Antibody swaps against bacterial ribosomal protein uL24

The binder covers a patch of strands and loops toward the C-terminal end of uL24, a protein of the bacterial large ribosomal subunit, where charged side chains mingle with leucines and cysteines. All structures and binding effects here come from computation, not experiment.

Target sequence: MKKIRKGDKVKVIAGNDRGREGDVMRVYPNIERIIVKGVGIITRHQRPTQRQREGGIIEREGTIPLSNVLLICPECDRPTRVGFTVLETGEKLRLCKQCGQSFD

Starting antibody Fv: VH: QVQLVQSGAEVKKPGASVKVSCKASGYTFTDYNIHWVRQAPGQGLEWMGWISTYSGNPNYAQKFQGRVTMTRDTSISTAYMELSRLRSDDTAVYYCARRQNFGETPNFFGIAYWGQGTLVTVSS VL: DIQMTQSPSSLSASVGDRVTITCRASQSIKGGLNWYQQKPGKAPKLLIYAASSLQSGVPSRFSGSGSGTDFTLTISSLQPEDFATYYCQQDFSRTRTFGQGTKVEIK

In silico complex, binder last:
């Protein structure tokens, strides 16, 4: 039962990227870290290859702590803490604590 | 006490645009999205999209993507829906609407508050 | 978008009849289904939300049931004011969709 999942939109609330928003690309739940598109950009040197003779500096998303983000509710578009609700069928859905909407 | 009051009926020619307004009262405007729903004469309800009154970001039904623009002005508690490149089959009553009040048991919510509707007639 | 199919498209009934209208979703919407009543020249009125919850001010003769893909609106004893068109609408996905409607007419 995860509060933040791949494909969610999040707002960064702490760290160097505070204020940025982006889509979650990957979640590493065991270390409580996350990759967010356009956030936590790191640089590395790429060596020349047969296909790409020009090698150079590349940028890609690094991981940031899960605690540094809030979910942006797909219904009300607000950064929110996430709860859970249990349907009468026993199924669980995520719950936006700002607007009360249940979502998958 | 929640009220949604829409602008008056309009007659347009094909190819034109129409902008319908929806003034909200009786609640905090930025707390609830505004939905837009239309109904052609003798036809069913068709959801067009919603706008977050908090952020101003819209979400459109795929059918209307590229022709509809939803906006809002928080200073006057008013939402707008503009439909461009009008065709005769865009003739319909256009409703703005808002979901049930926040604060009840969390779950799924229905659209409880509706404007009076705005007839848009598209004819040559 | 999630397709919502109502059945029947129309029906004729007498005062006092039990009326059942069904709604099927093209994929699971779990419990995210609403029912509306609409009379000519009027905006829709919310009857049932979250599949089975009765909206405030709606008479108890209206009830909703179902989950997943198959849902039912029941009017236990039809009254003269219940002749109207009824719509289901899914609230599970961000892009809401309505069923095509069911017209309930006096026999």
């Amino acid at each position: 039962m995860k509060k933040i999942r791949k494909g969610d939109k999040v707002k960064v609330i702490a760290g160097n990227d505070r204020g940025r928003e982006g889509d979650v690309m990957r979640v590493y739940p065991n270390i409580e870290r996350i990759i967010v598109k356009g956030v936590g950009i790191i640089t590395r040197h790429q060596r020349p290859t047969q296909r790409q003779r020009e090698g150079g500096i590349i940028e890609r998303e690094g991981t940031i702590p899960l605690s540094n983000v809030l979910l942006i509710c797909p219904e009300c578009d607000r950064p929110t803490r996430v709860g859970f609700t249990v349907l009468e069928t026993g199924e669980k859905l995520r719950l936006c604590k700002q607007c009360g909407q249940s979502f998958d | 006490q929640v009220q949604l009051v829409q602008s008056g009926a309009e007659v347009k020619k094909p190819g034109a645009s129409v902008k319908v307004s929806c003034k909200a009262s009786g609640y905090t405007f930025t707390d609830y999205n505004i939905h837009w729903v239309r109904q052609a004469p003798g036809q069913g309800l068709e959801w067009m999209g919603w706008i977050s009154t908090y952020s101003g970001n819209p979400n459109y039904a795929q059918k209307f993507q590229g022709r509809v623009t939803m906006t809002r002005d928080t200073s006057i508690s008013t939402a707008y829906m503009e439909l461009s490149r009008l065709r005769s089959d865009d003739t319909a009553v256009y409703y703005c609407a808002r979901r049930q009040n926040f604060g009840e048991t969390p779950n799924f919510f229905g659209i409880a508050y509706w404007g009076q509707g705005t007839l848009v007639t598209v004819s040559s | 978008d999630i397709q919502m199919t109502q059945s029947p498209s129309s029906l004729s009934a007498s005062v006092g009849d039990r009326v059942t209208i069904t709604c099927r979703a093209s994929q699971s919407i779990k419990g995210g289904l609403n029912w509306y009543q609409q009379k000519p020249g009027k905006a829709p009125k919310l009857l049932i939300y979250a599949a089975s919850s009765l909206q405030s001010g709606v008479p108890s003769r209206f009830s909703g049931s179902g989950s997943g893909t198959d849902f039912t609106l029941t009017i236990s004893s039809l009254q003269p004011e219940d002749f109207a068109t009824y719509y289901c609408q899914q609230d599970f996905s961000r892009t809401r969709t309505f069923g095509q409607g069911t017209k309930v007419e006096i026999k």

Residues are numbered sequentially along each chain, not by an antibody scheme. Each candidate is built on and compared with the baseline, the best design so far.

Light-chain Gly31, in CDR-L1, only grazes target Leu87. Does p.Gly31His represent a predicted improvement in binding?

Result: No, a regression. The histidine rests against Leu87, but heavy-chain Ser52 and light-chain Arg94 lose their hydrogen bonds to the backbone of target Cys76 and Pro74, respectively. The added bulk may nudge the binder out of position.

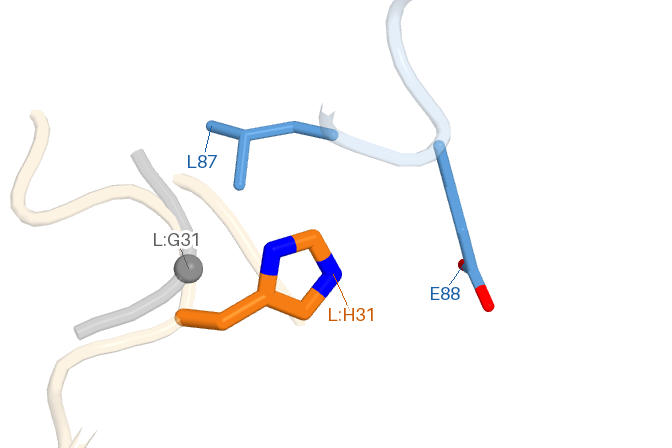
Light-chain p.Gly31His near target Leu87 and Glu88, with the old side chain gray, the new one orange and target residues blue. Dashes in these pictures mark polar contacts in a single prediction; the description keeps to bonds found in a majority of the models.

Heavy-chain Asn107, in CDR-H3, lightly brushes target Leu87, Gly100, Gln101 and Ser102. Is p.Asn107Leu predicted to be a gain-of-affinity substitution?

Result: No, predicted affinity falls sharply. The model cannot place this candidate reliably, so its contacts offer no explanation. A branched, wholly nonpolar side chain may fit poorly so near the target's backbone.

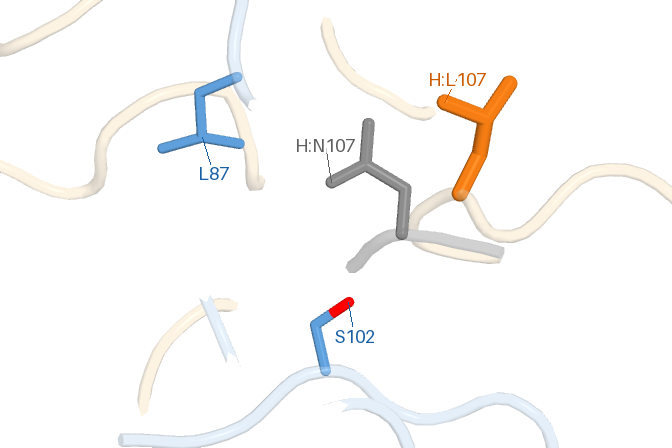
Heavy-chain p.Asn107Leu with target Leu87 and Ser102.

Light-chain Asp91, in CDR-L3, lies close to target Glu75, another negative charge. Can you say whether p.Asp91Gly raises predicted binding?

Result: It does, and this candidate becomes the baseline. The glycine backbone hydrogen-bonds to target Gln101, although a few heavy-chain contacts drop away. Relief of charge repulsion plausibly helps in this setting, as may the new bond.

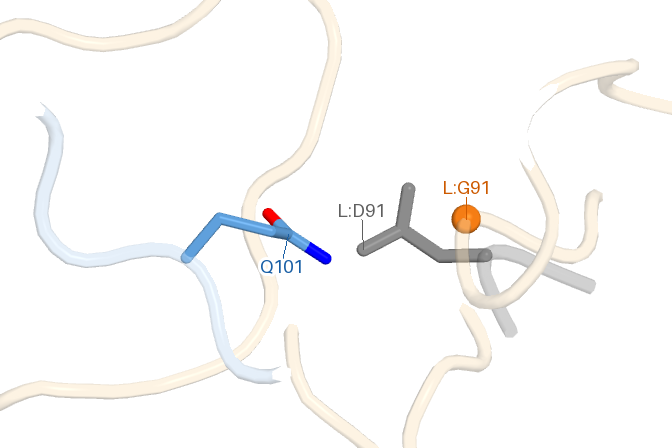
Light-chain p.Asp91Gly with target Gln101.

In this baseline, heavy-chain Asn107 forms a backbone-to-backbone hydrogen bond with target Ser102. Is p.Asn107Thr harmful or helpful?

Result: Neither, according to the prediction, so the baseline stands. Threonine keeps the backbone bond, adds hydrogen bonding to Ser102 and nestles against target Thr85 and Leu95. The extra contacts bring no evident benefit, suggesting that the backbone does the useful work here.

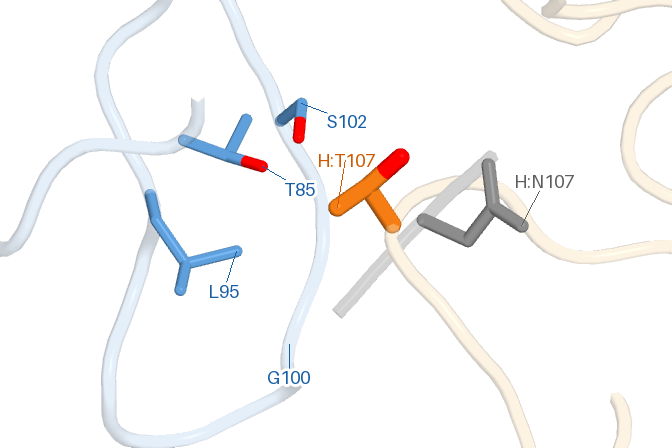
Heavy-chain p.Asn107Thr with target Thr85, Leu95, Gly100 and Ser102.

Heavy-chain Tyr54, in CDR-H2, leans on target Arg78, and heavy-chain Phe108, in CDR-H3, on target Leu93 and Ser102. Light-chain Arg94, in CDR-L3, lies against target Pro74 and hydrogen-bonds to its backbone. What's the likely effect of heavy-chain p.Tyr54Pro + heavy-chain p.Phe108Gly + light-chain p.Arg94Lys?

Result: Likely a large loss in binding, with no dependable modelled structure. Removing both aromatic rings probably costs packing, and proline may distort its loop, but no single swap can be blamed.

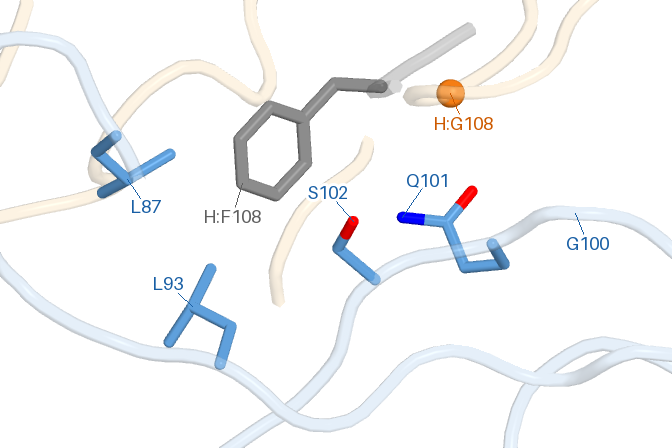
Heavy-chain p.Phe108Gly with target Leu87, Leu93, Gly100, Gln101 and Ser102.

Heavy-chain Asn107 still pairs its backbone with that of target Ser102. Does p.Asn107Gln represent a predicted improvement in binding?

Result: No; predicted binding is neither better nor worse, and the swap is set aside. Glutamine keeps the backbone bond, hydrogen-bonds to target Thr85 and lies against Thr85 and Ser102. Meanwhile, light-chain Lys30 leaves target Leu87 and light-chain Arg94 loses its bond to target Pro74, so gains and losses may cancel.

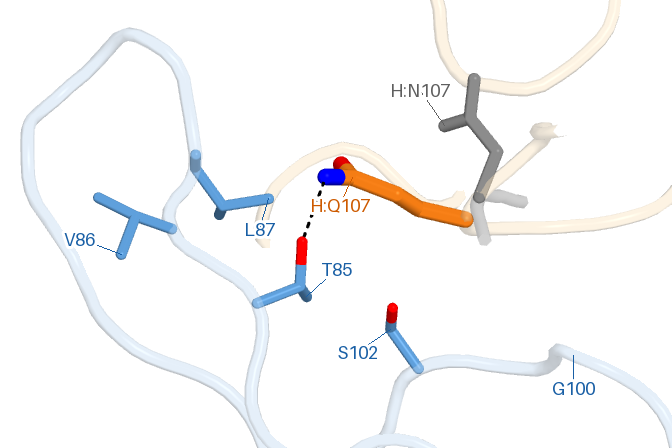
Heavy-chain p.Asn107Gln with target Thr85, Val86, Leu87, Gly100 and Ser102.

The ring of heavy-chain Tyr54 rests on target Arg78. Is p.Tyr54Glu expected to be a gain-of-affinity substitution?

Result: No, it greatly reduces predicted affinity. Glutamate stays against Arg78 and even forms a salt bridge with it, while the light chain loses the Lys30 contact with target Leu87 and the Arg94 bond to target Pro74. An exposed salt bridge may be a poor trade for a broad ring against arginine, especially with acidic target Asp77 next door.

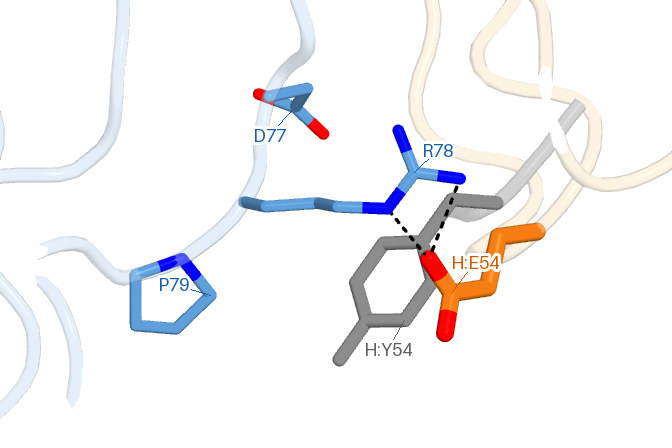
Heavy-chain p.Tyr54Glu with target Asp77, Arg78 and Pro79.

Heavy-chain Arg99, at the base of CDR-H3, hydrogen-bonds to the backbone of target Cys99. Would you say that p.Arg99Ser raises predicted binding?

Result: It doesn't; it lowers it. Serine only skims target Glu75, and the bond to Cys99 disappears. Nearby contacts reshuffle, with light-chain Gly91 losing its bond to target Gln101. Serine is probably too short to reach the backbone as arginine does.

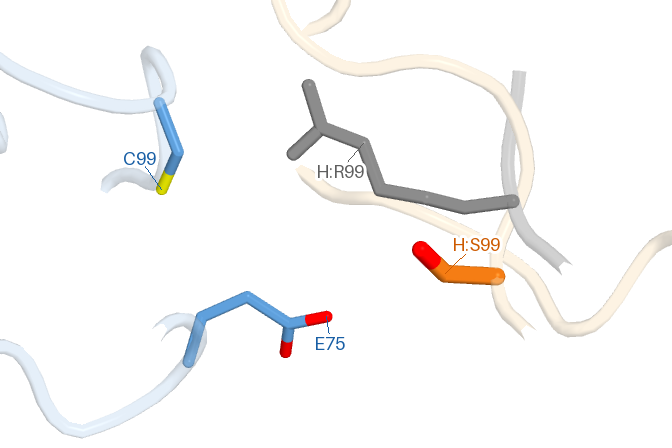
Heavy-chain p.Arg99Ser with target Glu75 and Cys99.

Heavy-chain Phe108 sits against target Leu93 and Ser102. Is p.Phe108His harmful or helpful?

Result: Very harmful, the prediction suggests, and no trustworthy binding arrangement emerges. Histidine retains a ring but is smaller and more polar, which probably makes it a poor partner for leucine. This swap alone is enough to upset the modelled complex.

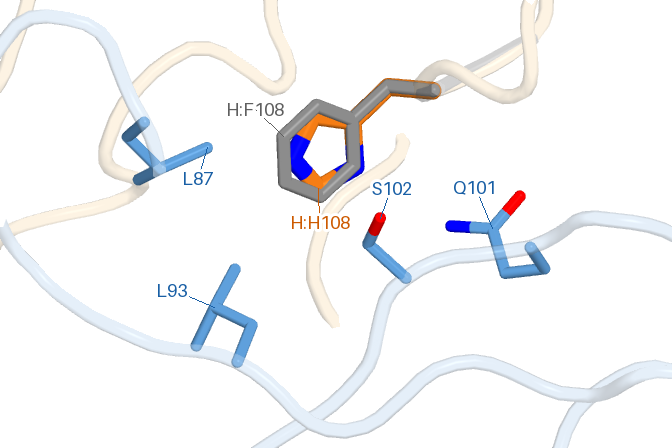
Heavy-chain p.Phe108His, laid onto the earlier design's pose, with target Leu87, Leu93, Gln101 and Ser102.

Heavy-chain Asn107 meets target Ser102 through a hydrogen bond between their backbones. What's the likely effect of p.Asn107Gly?

Result: Likely a gain in binding, and the swap joins light-chain p.Asp91Gly in the baseline. Glycine bonds backbone to backbone with both target Gly100 and Ser102, and heavy-chain Ser55 regains its packing against target Asp77. Having no side chain may let the loop settle closer to the target strand, which would fit the lack of benefit from leucine, threonine and glutamine.

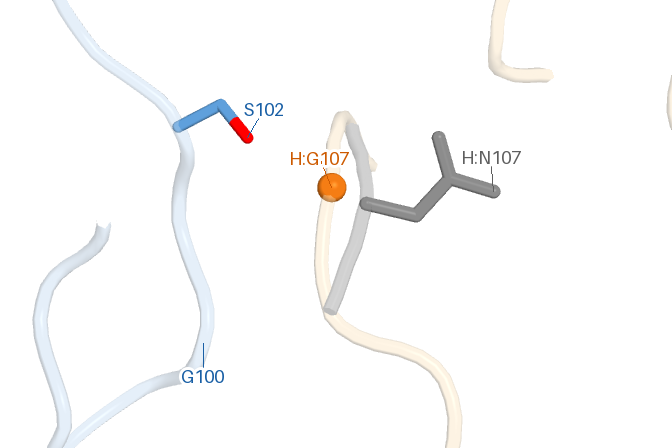
Heavy-chain p.Asn107Gly with target Gly100 and Ser102.

On the heavy chain, Tyr54 now covers target Asp77 and Arg78, Ser55 touches and hydrogen-bonds to Asp77, and Pro106, in CDR-H3, lies against target Leu95 and Gly100. Does p.Tyr54Trp + p.Ser55Tyr + p.Pro106Val represent a predicted improvement in binding?

Result: No, a severe regression, and the model cannot settle on a position for the binder. Larger rings side by side may crowd CDR-H2, and losing proline may loosen CDR-H3, but these effects cannot be separated.

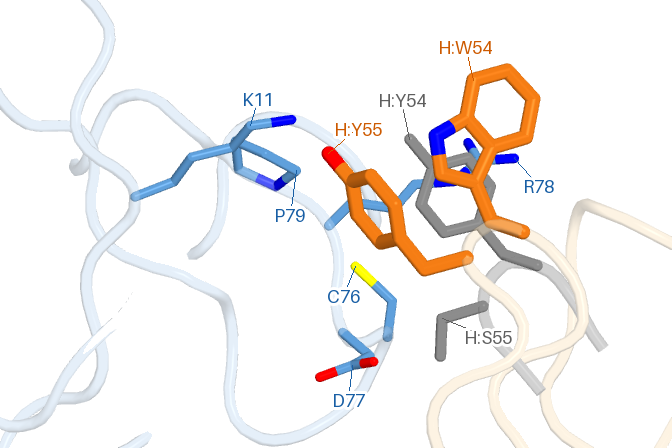
Heavy-chain p.Tyr54Trp + p.Ser55Tyr with target Lys11, Cys76, Asp77, Arg78 and Pro79.

Heavy-chain Arg99 retains its hydrogen bond to the backbone of target Cys99. Is p.Arg99Met predicted to be a gain-of-affinity substitution?

Result: No, it reduces predicted affinity. Methionine makes only glancing contact with target Gln101, and heavy-chain Trp50, Ser55 and Phe102 each lose some packing. Since both short serine and long, nonpolar methionine fall behind, the position seems to need reach together with a hydrogen-bond donor.

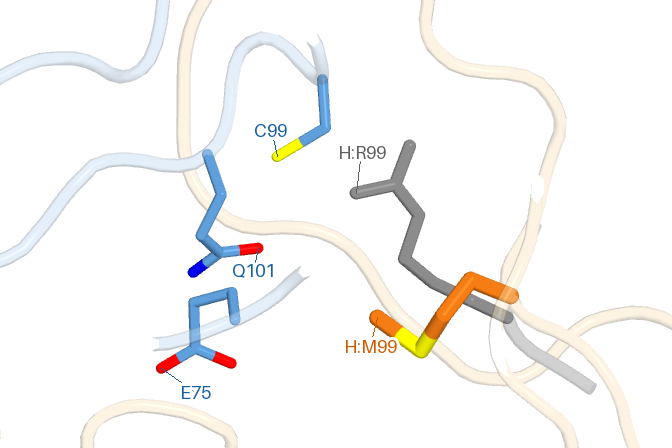
Heavy-chain p.Arg99Met with target Glu75, Cys99 and Gln101.

Heavy-chain Trp50, at the start of CDR-H2, presses against target Glu75. Can you say whether p.Trp50Asn raises predicted binding?

Result: It doesn't; predicted binding is flat, and the baseline stays. Asparagine scarcely reaches Glu75, but heavy-chain Ser52 now touches target Asp77 and hydrogen-bonds to the backbone of target Cys76. Those contacts may offset the missing ring.

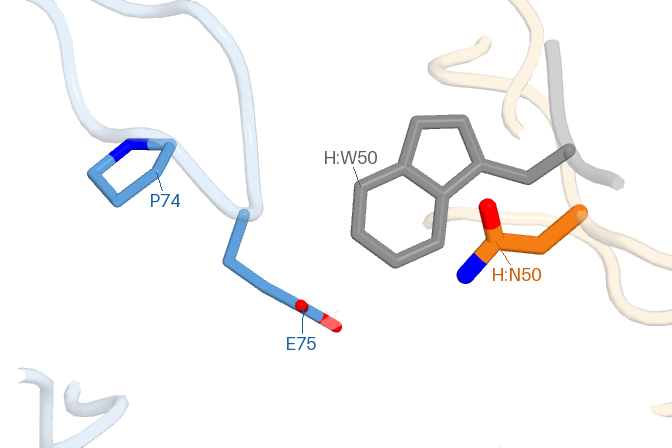
Heavy-chain p.Trp50Asn with target Pro74 and Glu75.

Heavy-chain Trp50 lies against target Glu75, heavy-chain Asn57 in CDR-H2 hydrogen-bonds to target Asp77, and the light-chain Gly91 backbone bonds to target Gln101. Is heavy-chain p.Trp50Asn + heavy-chain p.Asn57Lys + light-chain p.Gly91Asp harmful or helpful?

Result: Helpful, by prediction, and all three swaps enter the baseline. Asn50 hardly meets Glu75, Lys57 lies against Asp77 though near the like charge of target Lys9, and the restored Asp91 hydrogen-bonds to Gln101. Heavy-chain Ser52 recovers its bond to target Cys76, while light-chain Arg94 loses its bond to target Pro74.

Lysine may complement the acidic patch, and Asp91 is no longer seen crowding Glu75, so its earlier drawback seems to depend on its surroundings. Since p.Trp50Asn alone is neutral, the gain appears to need at least one of the other swaps, but neither can be singled out.

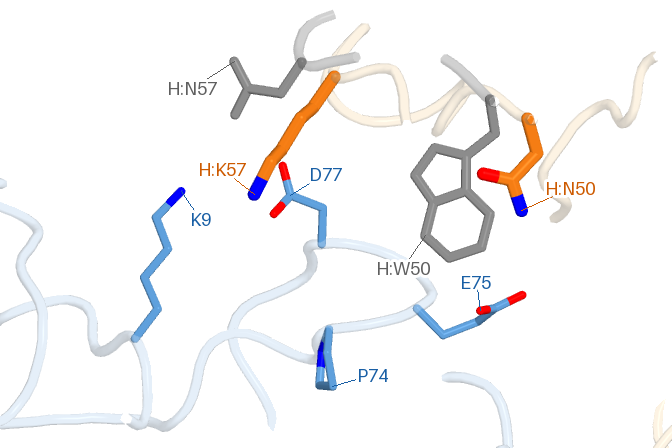
Heavy-chain p.Trp50Asn + p.Asn57Lys with target Lys9, Pro74, Glu75 and Asp77.

Heavy-chain Thr30, in CDR-H1, hydrogen-bonds through its backbone to target Arg78. What's the likely effect of p.Thr30Glu?

Result: Likely no real change in binding, so the swap is not kept. Glutamate makes only faint contact with Arg78 and forms no salt bridge. That arginine already pairs with heavy-chain Asp31, so another acid may have little to add.

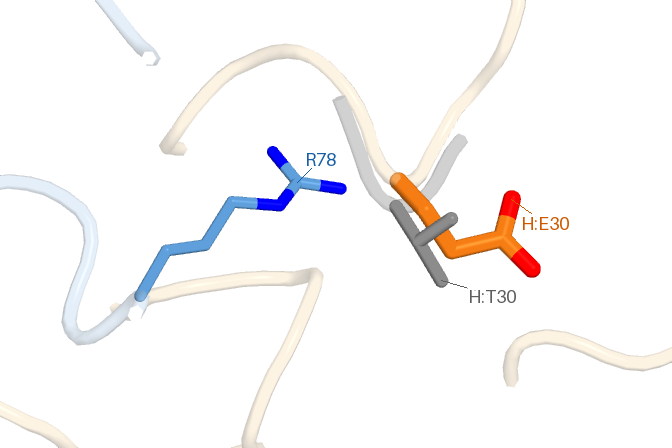
Heavy-chain p.Thr30Glu with target Arg78.

The best design overall carries heavy-chain p.Trp50Asn + p.Asn57Lys + p.Asn107Gly, with the light chain back at its starting sequence. It is predicted to bind far better than the starting antibody, and its interface is modelled with confidence.

Final sequence: VH: QVQLVQSGAEVKKPGASVKVSCKASGYTFTDYNIHWVRQAPGQGLEWMGNISTYSGKPNYAQKFQGRVTMTRDTSISTAYMELSRLRSDDTAVYYCARRQNFGETPGFFGIAYWGQGTLVTVSS VL: DIQMTQSPSSLSASVGDRVTITCRASQSIKGGLNWYQQKPGKAPKLLIYAASSLQSGVPSRFSGSGSGTDFTLTISSLQPEDFATYYCQQDFSRTRTFGQGTKVEIK

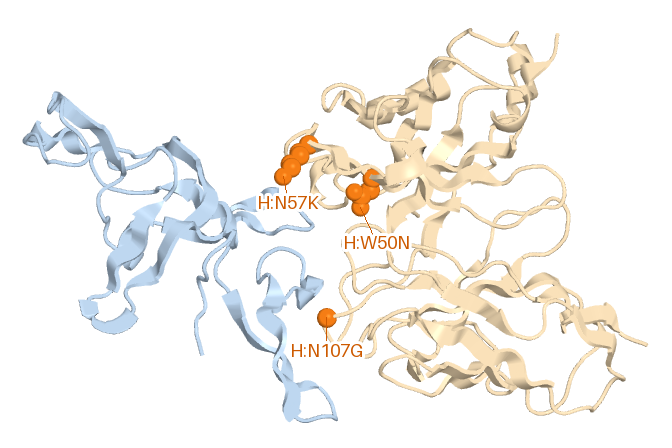
The final complex, with the target pale blue, the binder pale orange and side chains that differ from the start as orange spheres.

Along the target stretch from Pro74 to Pro79, the predictions favor tyrosine at heavy-chain 54 over Arg78, with heavy-chain Asp31 supplying the countercharge. The best model also has small polar heavy-chain residues, Asn33, Ser52 and Ser55, hydrogen-bonding along this stretch. Positive side chains meet its acids: light-chain Arg94 and Arg96 at target Glu75, and heavy-chain Lys57 at target Asp77.

Around target Cys99 to Ser102, the predictions favor a long donor, arginine, at heavy-chain 99 and glycine at heavy-chain 107 for backbone pairing. Target Leu93 is best served by a nonpolar ring, phenylalanine, at heavy-chain 108. Light-chain 91 can reach target Gln101 as either glycine or aspartate, depending on its surroundings, and heavy-chain 50 needs no large ring.

The predictions argue against histidine at light-chain 31 or heavy-chain 108, leucine at heavy-chain 107, serine or methionine at heavy-chain 99, and trading the heavy-chain Tyr54 ring for a salt bridge.